# Reading a nanobody interface, mutation by mutation

Our target was a GyrI-like small molecule binding domain-containing protein.

Target sequence: MNMLEMVDAYFQDAGLYDGWTSQLQFWNDTGDGNEQFIVLQSNGGTQVMDELGGDFYFSLYVVGKHGQYNVADVDAKALEIIEYIKTHPIDSCVNYIQLQAPLGRPMLTEEKRPVHELLLRVVK

Starting nanobody, numbered sequentially along the chain: QLQLVETGGGLVKPGGSLRLSCVVSGFDINEYSMAWVRQAPGKELEWVSSINQIMRFIYYEDSVKGRFTISTDNAKNTLYLQMSSLKPEDTAVYYCARILLVQSPDEDWIAHWGQGTQVTVSS

Every structure and binding effect described here was predicted by computer, and none was measured.

## 1. Y32N/I54N

With Y32N/I54N, predicted binding suffered badly against our baseline, the starting nanobody. Its Y32, in CDR1, had only grazed the target's S42, while I54, in CDR2, had rested against the target's F26. With two polar asparagines, the variant could not be placed confidently. Losing a hydrophobic partner for F26 was a plausible cause, but this pair could not tell us which mutation mattered.

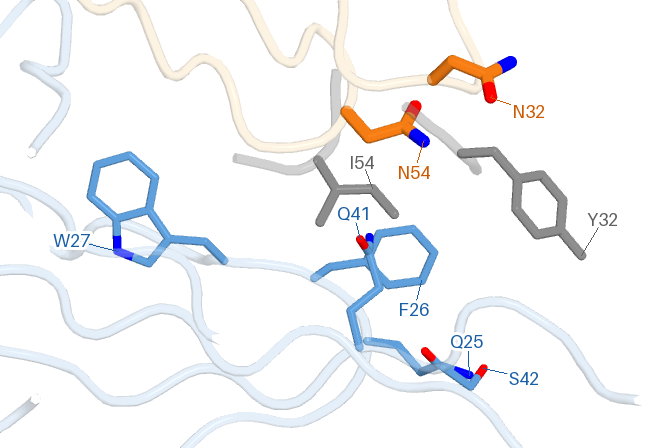
Y32N/I54N is shown near target F26, W27 and S42, with old side chains gray, new ones orange and target residues blue. The close-ups each come from a single predicted structure, whose polar contacts are dashed; some don't hold up in repeat predictions, and the text doesn't count them.

## 2. L101T

Variant L101T had lower predicted affinity than the baseline. This CDR3 leucine had lain against the target's strand residues E117 and L119. Threonine kept the L119 contact and made a hydrogen bond to E117. Next door, the binder's L100 traded packing against target N43 for a backbone hydrogen bond, and its V102 reached target M107. Apparently the new contacts did not repay the loss of leucine's larger nonpolar surface.

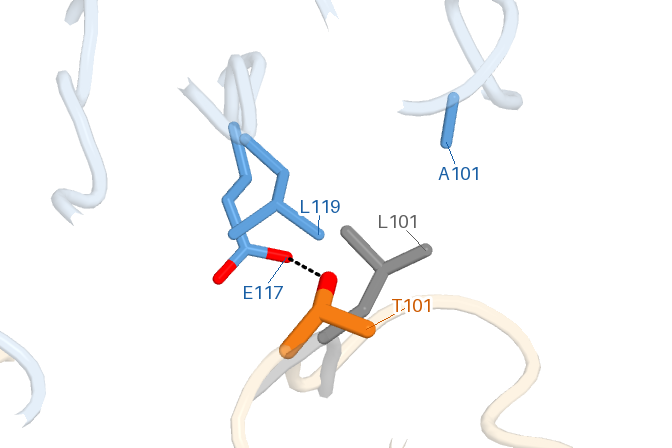
L101T is shown beside target A101, E117 and L119.

## 3. M55Y

The M55Y mutation severely compromised modeled affinity. In CDR2, methionine had nestled among the target's W27, V39 and Y61, and with tyrosine no reliable binding arrangement emerged. Think about the shapes: methionine is slim and flexible, so a rigid ring with a polar tip probably fitted that space poorly.

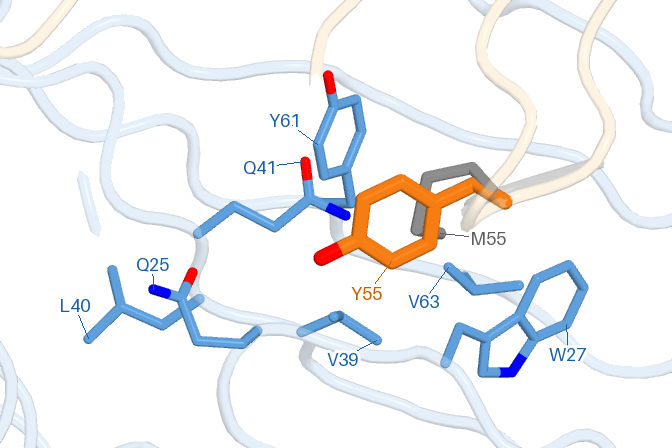
M55Y is overlaid on the earlier design's pose, near target W27, V39 and Y61.

## 4. W109I

Next came W109I, which appeared in the model to impair binding greatly. The CDR3 tryptophan had covered the target's Q100 and L119, whereas the variant's position was uncertain. Isoleucine is hydrophobic too, so the likely lesson was that this spot also needed the reach of a broad ring.

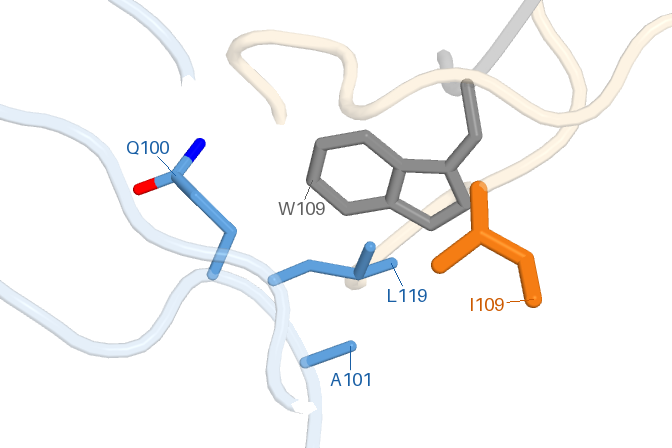
W109I appears with target Q100, A101 and L119.

## 5. L101G

Here the mutation was L101G, and computed binding was diminished. Glycine removed the side chain that had met target E117 and L119, and no dependable pose remained. It may also have loosened CDR3. Taken with the threonine result, this suggested that leucine's nonpolar bulk was useful.

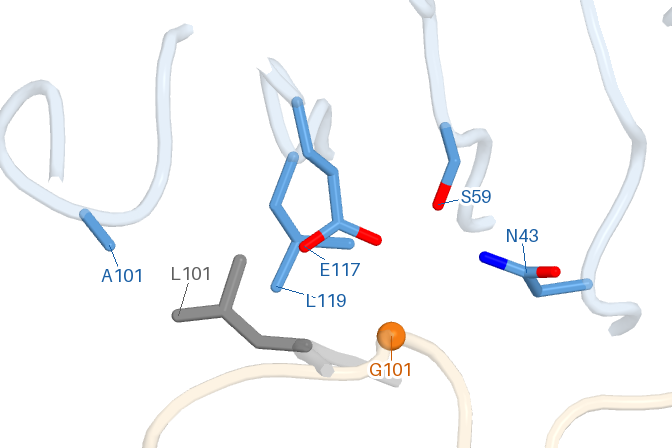
L101G is drawn near target N43, E117 and L119.

## 6. Q103I

As for Q103I, predicted binding was essentially unaffected. The CDR3 glutamine had hydrogen-bonded to the backbone of target R105 and leaned on target M107. Isoleucine kept only the M107 contact. Perhaps the hydrogen bond added little, or hydrophobic packing made up for it. The baseline kept its glutamine.

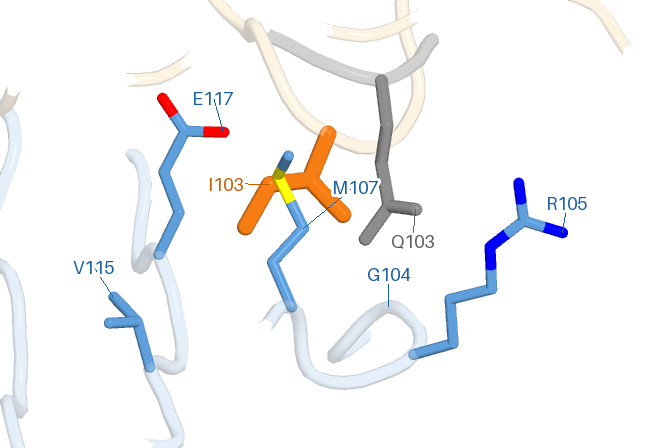
Q103I is shown with target G104, R105 and M107.

## 7. R98L/Q103D

Variant R98L/Q103D came out far below the baseline in predicted affinity. Both CDR3 residues had made hydrogen bonds to the target's backbone, R98 at N43 and Q103 at R105. Neither new side chain would normally donate such a bond, and together they made the loop more negative. With no trustworthy pose and two mutations at once, the cause stayed unresolved.

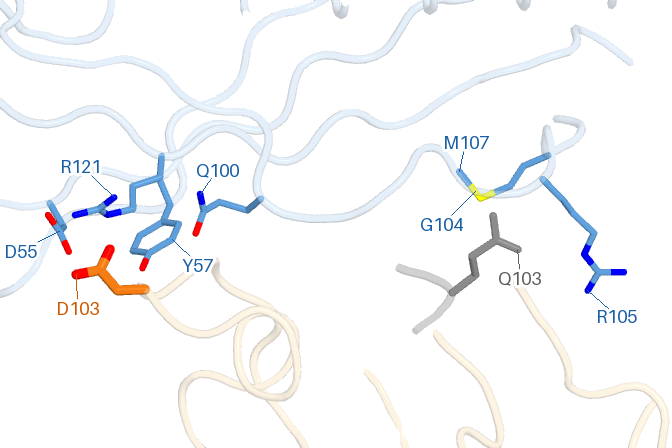
Q103D is overlaid on the earlier design's pose, with target G104, R105 and M107.

## 8. I54Q

The I54Q mutation sharply compromised expected affinity. It put a polar amide where the binder's isoleucine had met the ring of target F26, and the complex could no longer be modeled with confidence. That aromatic patch on a target loop seemed to prefer a nonpolar neighbor.

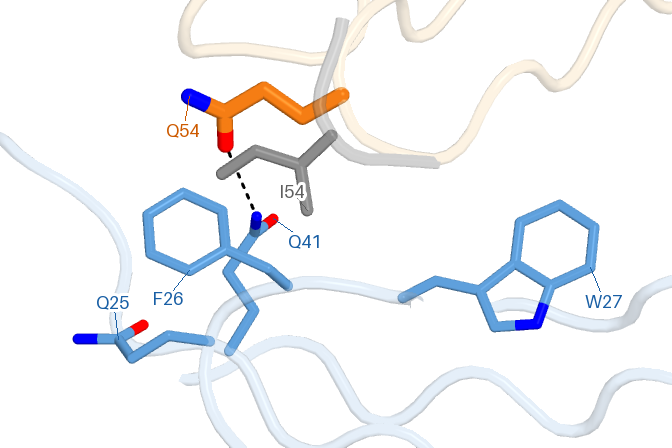
I54Q appears beside target Q25, F26 and W27.

## 9. L100M

The mutation modeled in this case was L100M, and it appeared to enhance binding. Methionine, in CDR3, touched the same target residues as leucine had: N43, Y57 and L119. Elsewhere, the binder's R56 gained a backbone-to-backbone hydrogen bond with target E110, and its V102 settled against target M107. The unchanged local partners did not explain the gain, though a more flexible side chain may have let the interface seat better. This variant became the baseline.

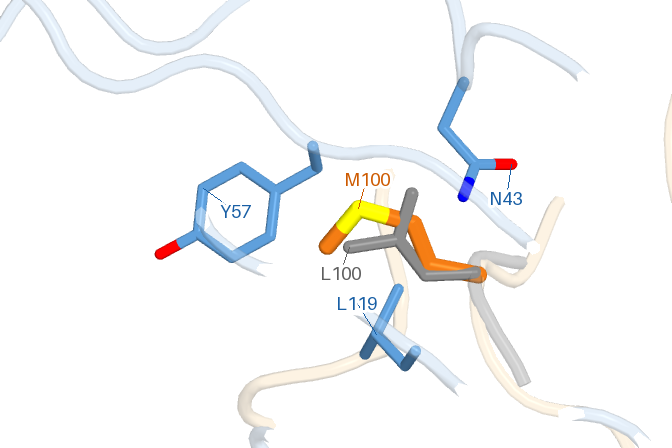
L100M is shown among target N43, Y57 and L119.

## 10. M100R

When M100R was examined, predicted binding was greatly diminished. Methionine's contacts with target N43, Y57 and L119 gave way to an uncertain pose. Arginine is also long and flexible, but it carries a charge, which was probably costly to bury where leucine and methionine had both fitted.

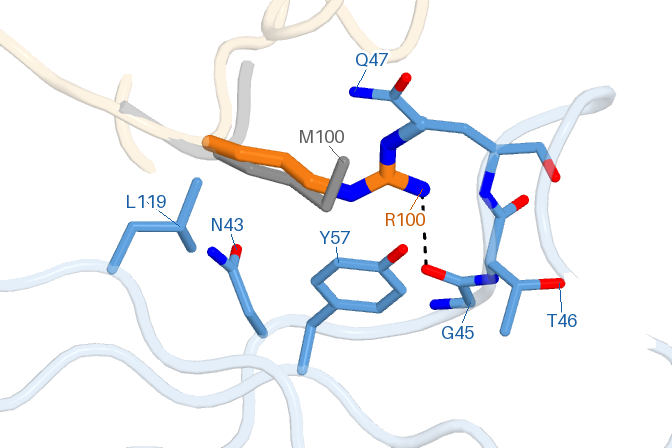
M100R is drawn with target N43, T46, Y57 and L119.

## 11. Y32L/F57N

With Y32L/F57N, computed binding suffered heavily. In the baseline, Y32 had no consistent target partner, while F57, in CDR2, sat against the target's Y61, M107 and V115. The variant found no convincing placement. An asparagine in that hydrophobic cluster was the natural suspect, although an effect of Y32L on the nanobody's own loops could not be excluded.

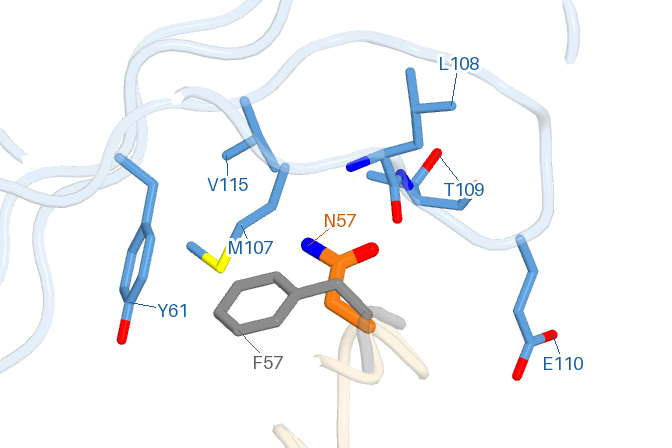
F57N is overlaid on the earlier design's pose, near target Y61, M107 and V115.

## 12. R98G

For variant R98G, predicted affinity was far lower than the baseline's. By now the binder's R98 only brushed target G44 and G45, yet without it the pose became unreliable. Such light contacts did not explain so large a loss. One possibility was that arginine supported CDR3 from its base.

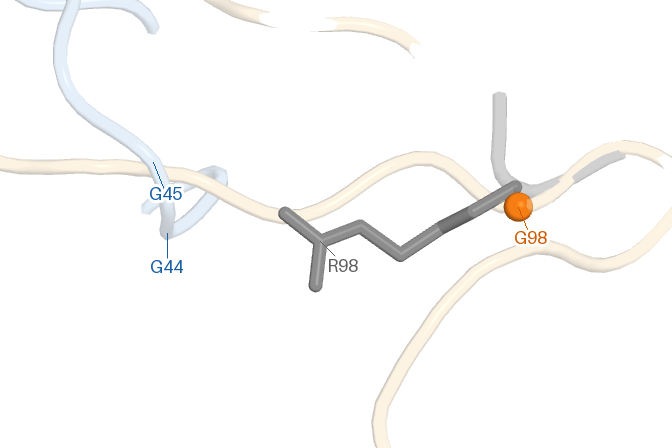
R98G is overlaid on the earlier design's pose, beside target G44 and G45.

## 13. F57Y/R98W

The F57Y/R98W mutations strongly compromised modeled affinity. One added a hydroxyl to the ring facing target Y61, M107 and V115, and the other put a bulky ring in place of the arginine near target G44 and G45. No clear binding geometry emerged, and either could have been responsible. Still, every variant lacking the binder's R98 had so far fared very poorly.

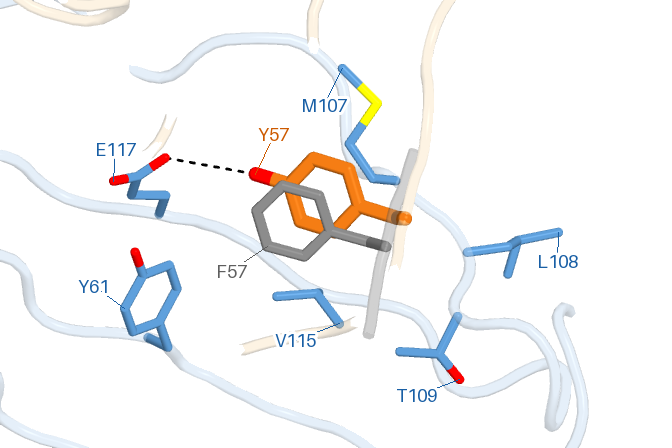
The binder's F57Y appears with target Y61, M107 and V115.

## 14. Q103I/W109D

The next model carried Q103I/W109D, which appeared to impair binding severely. The binder's I103 again kept target M107 and gave up the bond to R105. Its W109 had spanned target Y57, Q100 and L119, but aspartate held no lasting contact. The binder's R56 also lost its hold on target E110, while its Y59 picked up target M107. Since Q103I alone had been neutral on the earlier baseline, losing the tryptophan was the likelier cause.

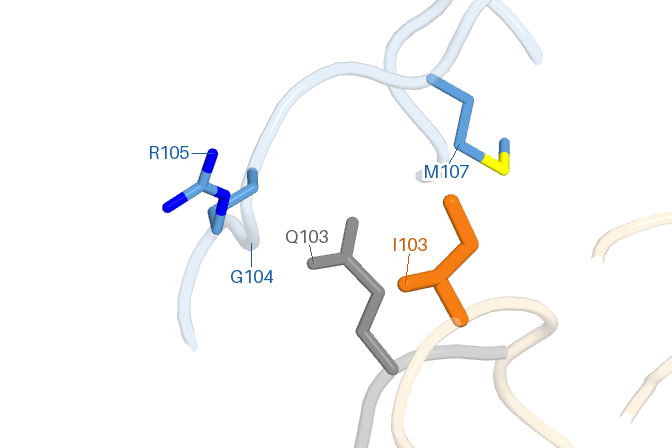
Q103I is drawn beside target G104, R105 and M107.

## 15. I54N

Here I54N was examined alone, and expected binding was much diminished. The binder's isoleucine had been lying against target F26, and asparagine left the pose undetermined. So this mutation did harm even without Y32N. Both amides had now fared badly here, strengthening the case for a hydrophobic side chain.

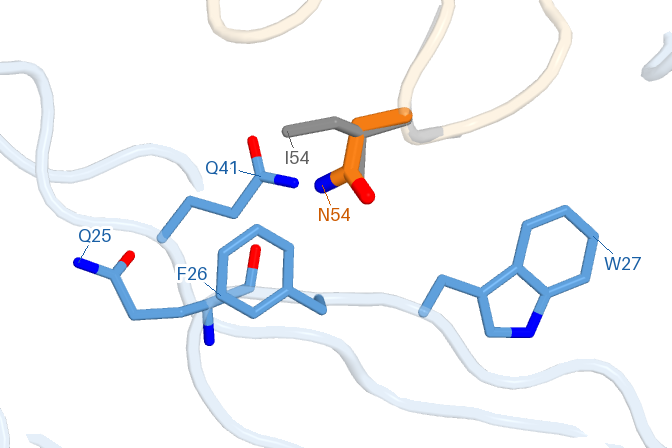
I54N is overlaid on the earlier design's pose, near target Q25, F26 and W27.

## 16. F57M

In the case of F57M, predicted binding improved. Methionine kept phenylalanine's target partners, Y61, M107 and V115, and added T109. Meanwhile, the binder's M100 lost contact with target N43, and its W109 with target Y57. An aromatic ring was evidently unnecessary at this CDR2 position, and a pliable nonpolar chain may have followed the surface more closely. F57M joined L100M in the baseline.

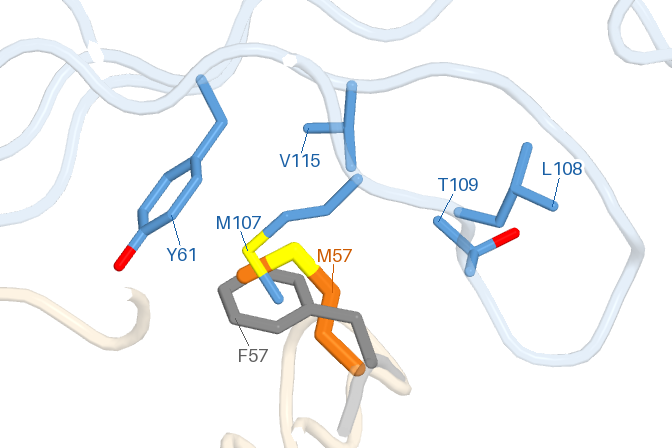
F57M is shown among target Y61, M107, T109 and V115.

## 17. V102I

Variant V102I was similar to the baseline in computed affinity. This CDR3 position kept its backbone hydrogen bond to target E117 and its contact with target M107. Packing against E117 disappeared, while the binder's M100 regained target N43. A backbone bond is available to either residue, which may explain the tolerance. Valine stayed in the baseline.

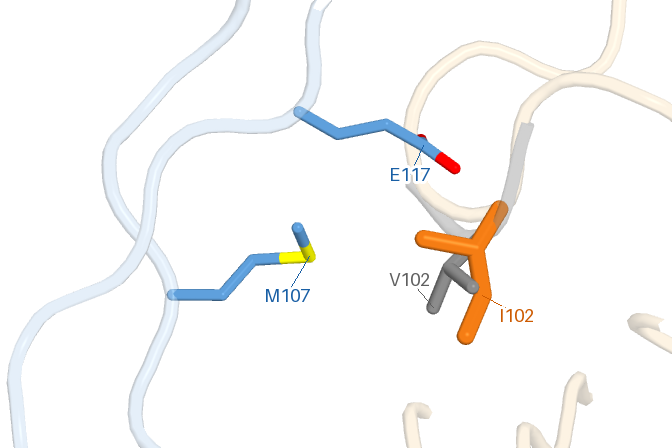
V102I appears with target M107 and E117.

## 18. D28I/I110V

The D28I/I110V mutations boosted predicted affinity, and both were carried forward. Yet neither binder position, 28 in CDR1 or 110 in CDR3, touched the target consistently before or after. The binder's M100 recovered target N43, while its M57 let go of target T109. These contacts offered no clear explanation. An indirect effect on loop shape was possible, and neither mutation could take the credit alone.

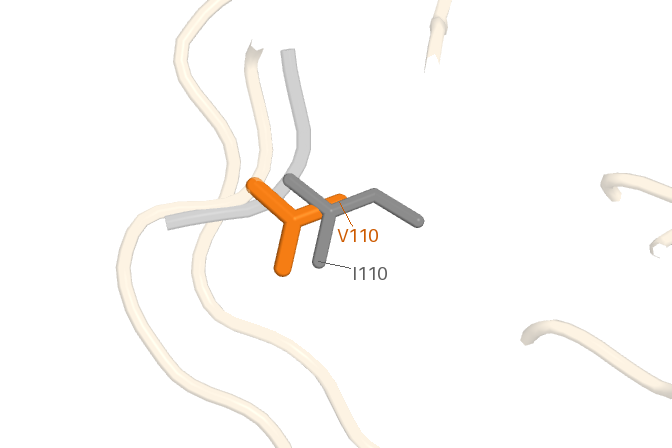
I110V is shown with no target residue close enough to draw.

## The resulting design and its lessons

The best design overall was D28I/F57M/L100M/I110V. It was predicted to bind far better than the starting nanobody, with a confidently modeled interface.

Final sequence: QLQLVETGGGLVKPGGSLRLSCVVSGFIINEYSMAWVRQAPGKELEWVSSINQIMRMIYYEDSVKGRFTISTDNAKNTLYLQMSSLKPEDTAVYYCARIMLVQSPDEDWVAHWGQGTQVTVSS

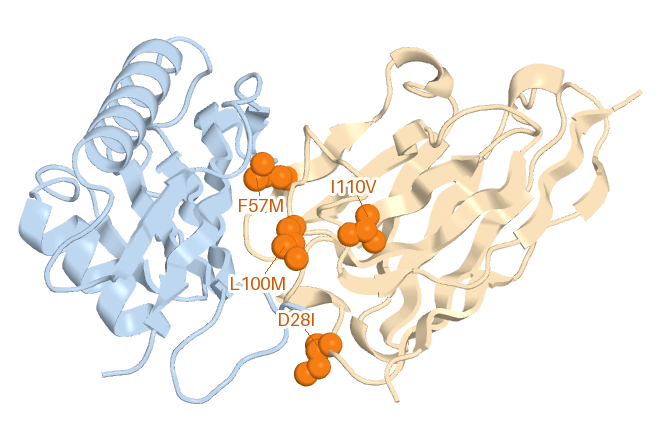
The whole final complex is shown with the target pale blue, the binder pale orange and the side chains of D28I/F57M/L100M/I110V as orange spheres.

So what did this target want? In CDR2, the predictions favored nonpolar side chains: I54 against target F26 and W27, M55 among target W27, V39 and Y61, and M57 against target Y61, M107 and V115. Alongside them, the binder's N52 hydrogen-bonded to target Y61, and its R56 formed salt bridges with target D29 and E111, though neither position was varied.

In CDR3, they favored methionine at 100, leucine at 101 and tryptophan at 109, all converging on target L119. The binder's V102 supplied a backbone hydrogen bond to target E117, and positions 102 and 103 each tolerated isoleucine. The predictions also favored keeping R98 and adopting the I28 and V110 pair, for reasons the contacts did not reveal.

What they discouraged was putting polar or charged residues at the binder's hydrophobic contact positions, shrinking the side chains at 101 or 109, and placing tyrosine at 55. Hydrophobicity alone did not seem to be enough, because the preferred shape differed by site: flexible chains at 55, 57 and 100, and a broad ring at 109.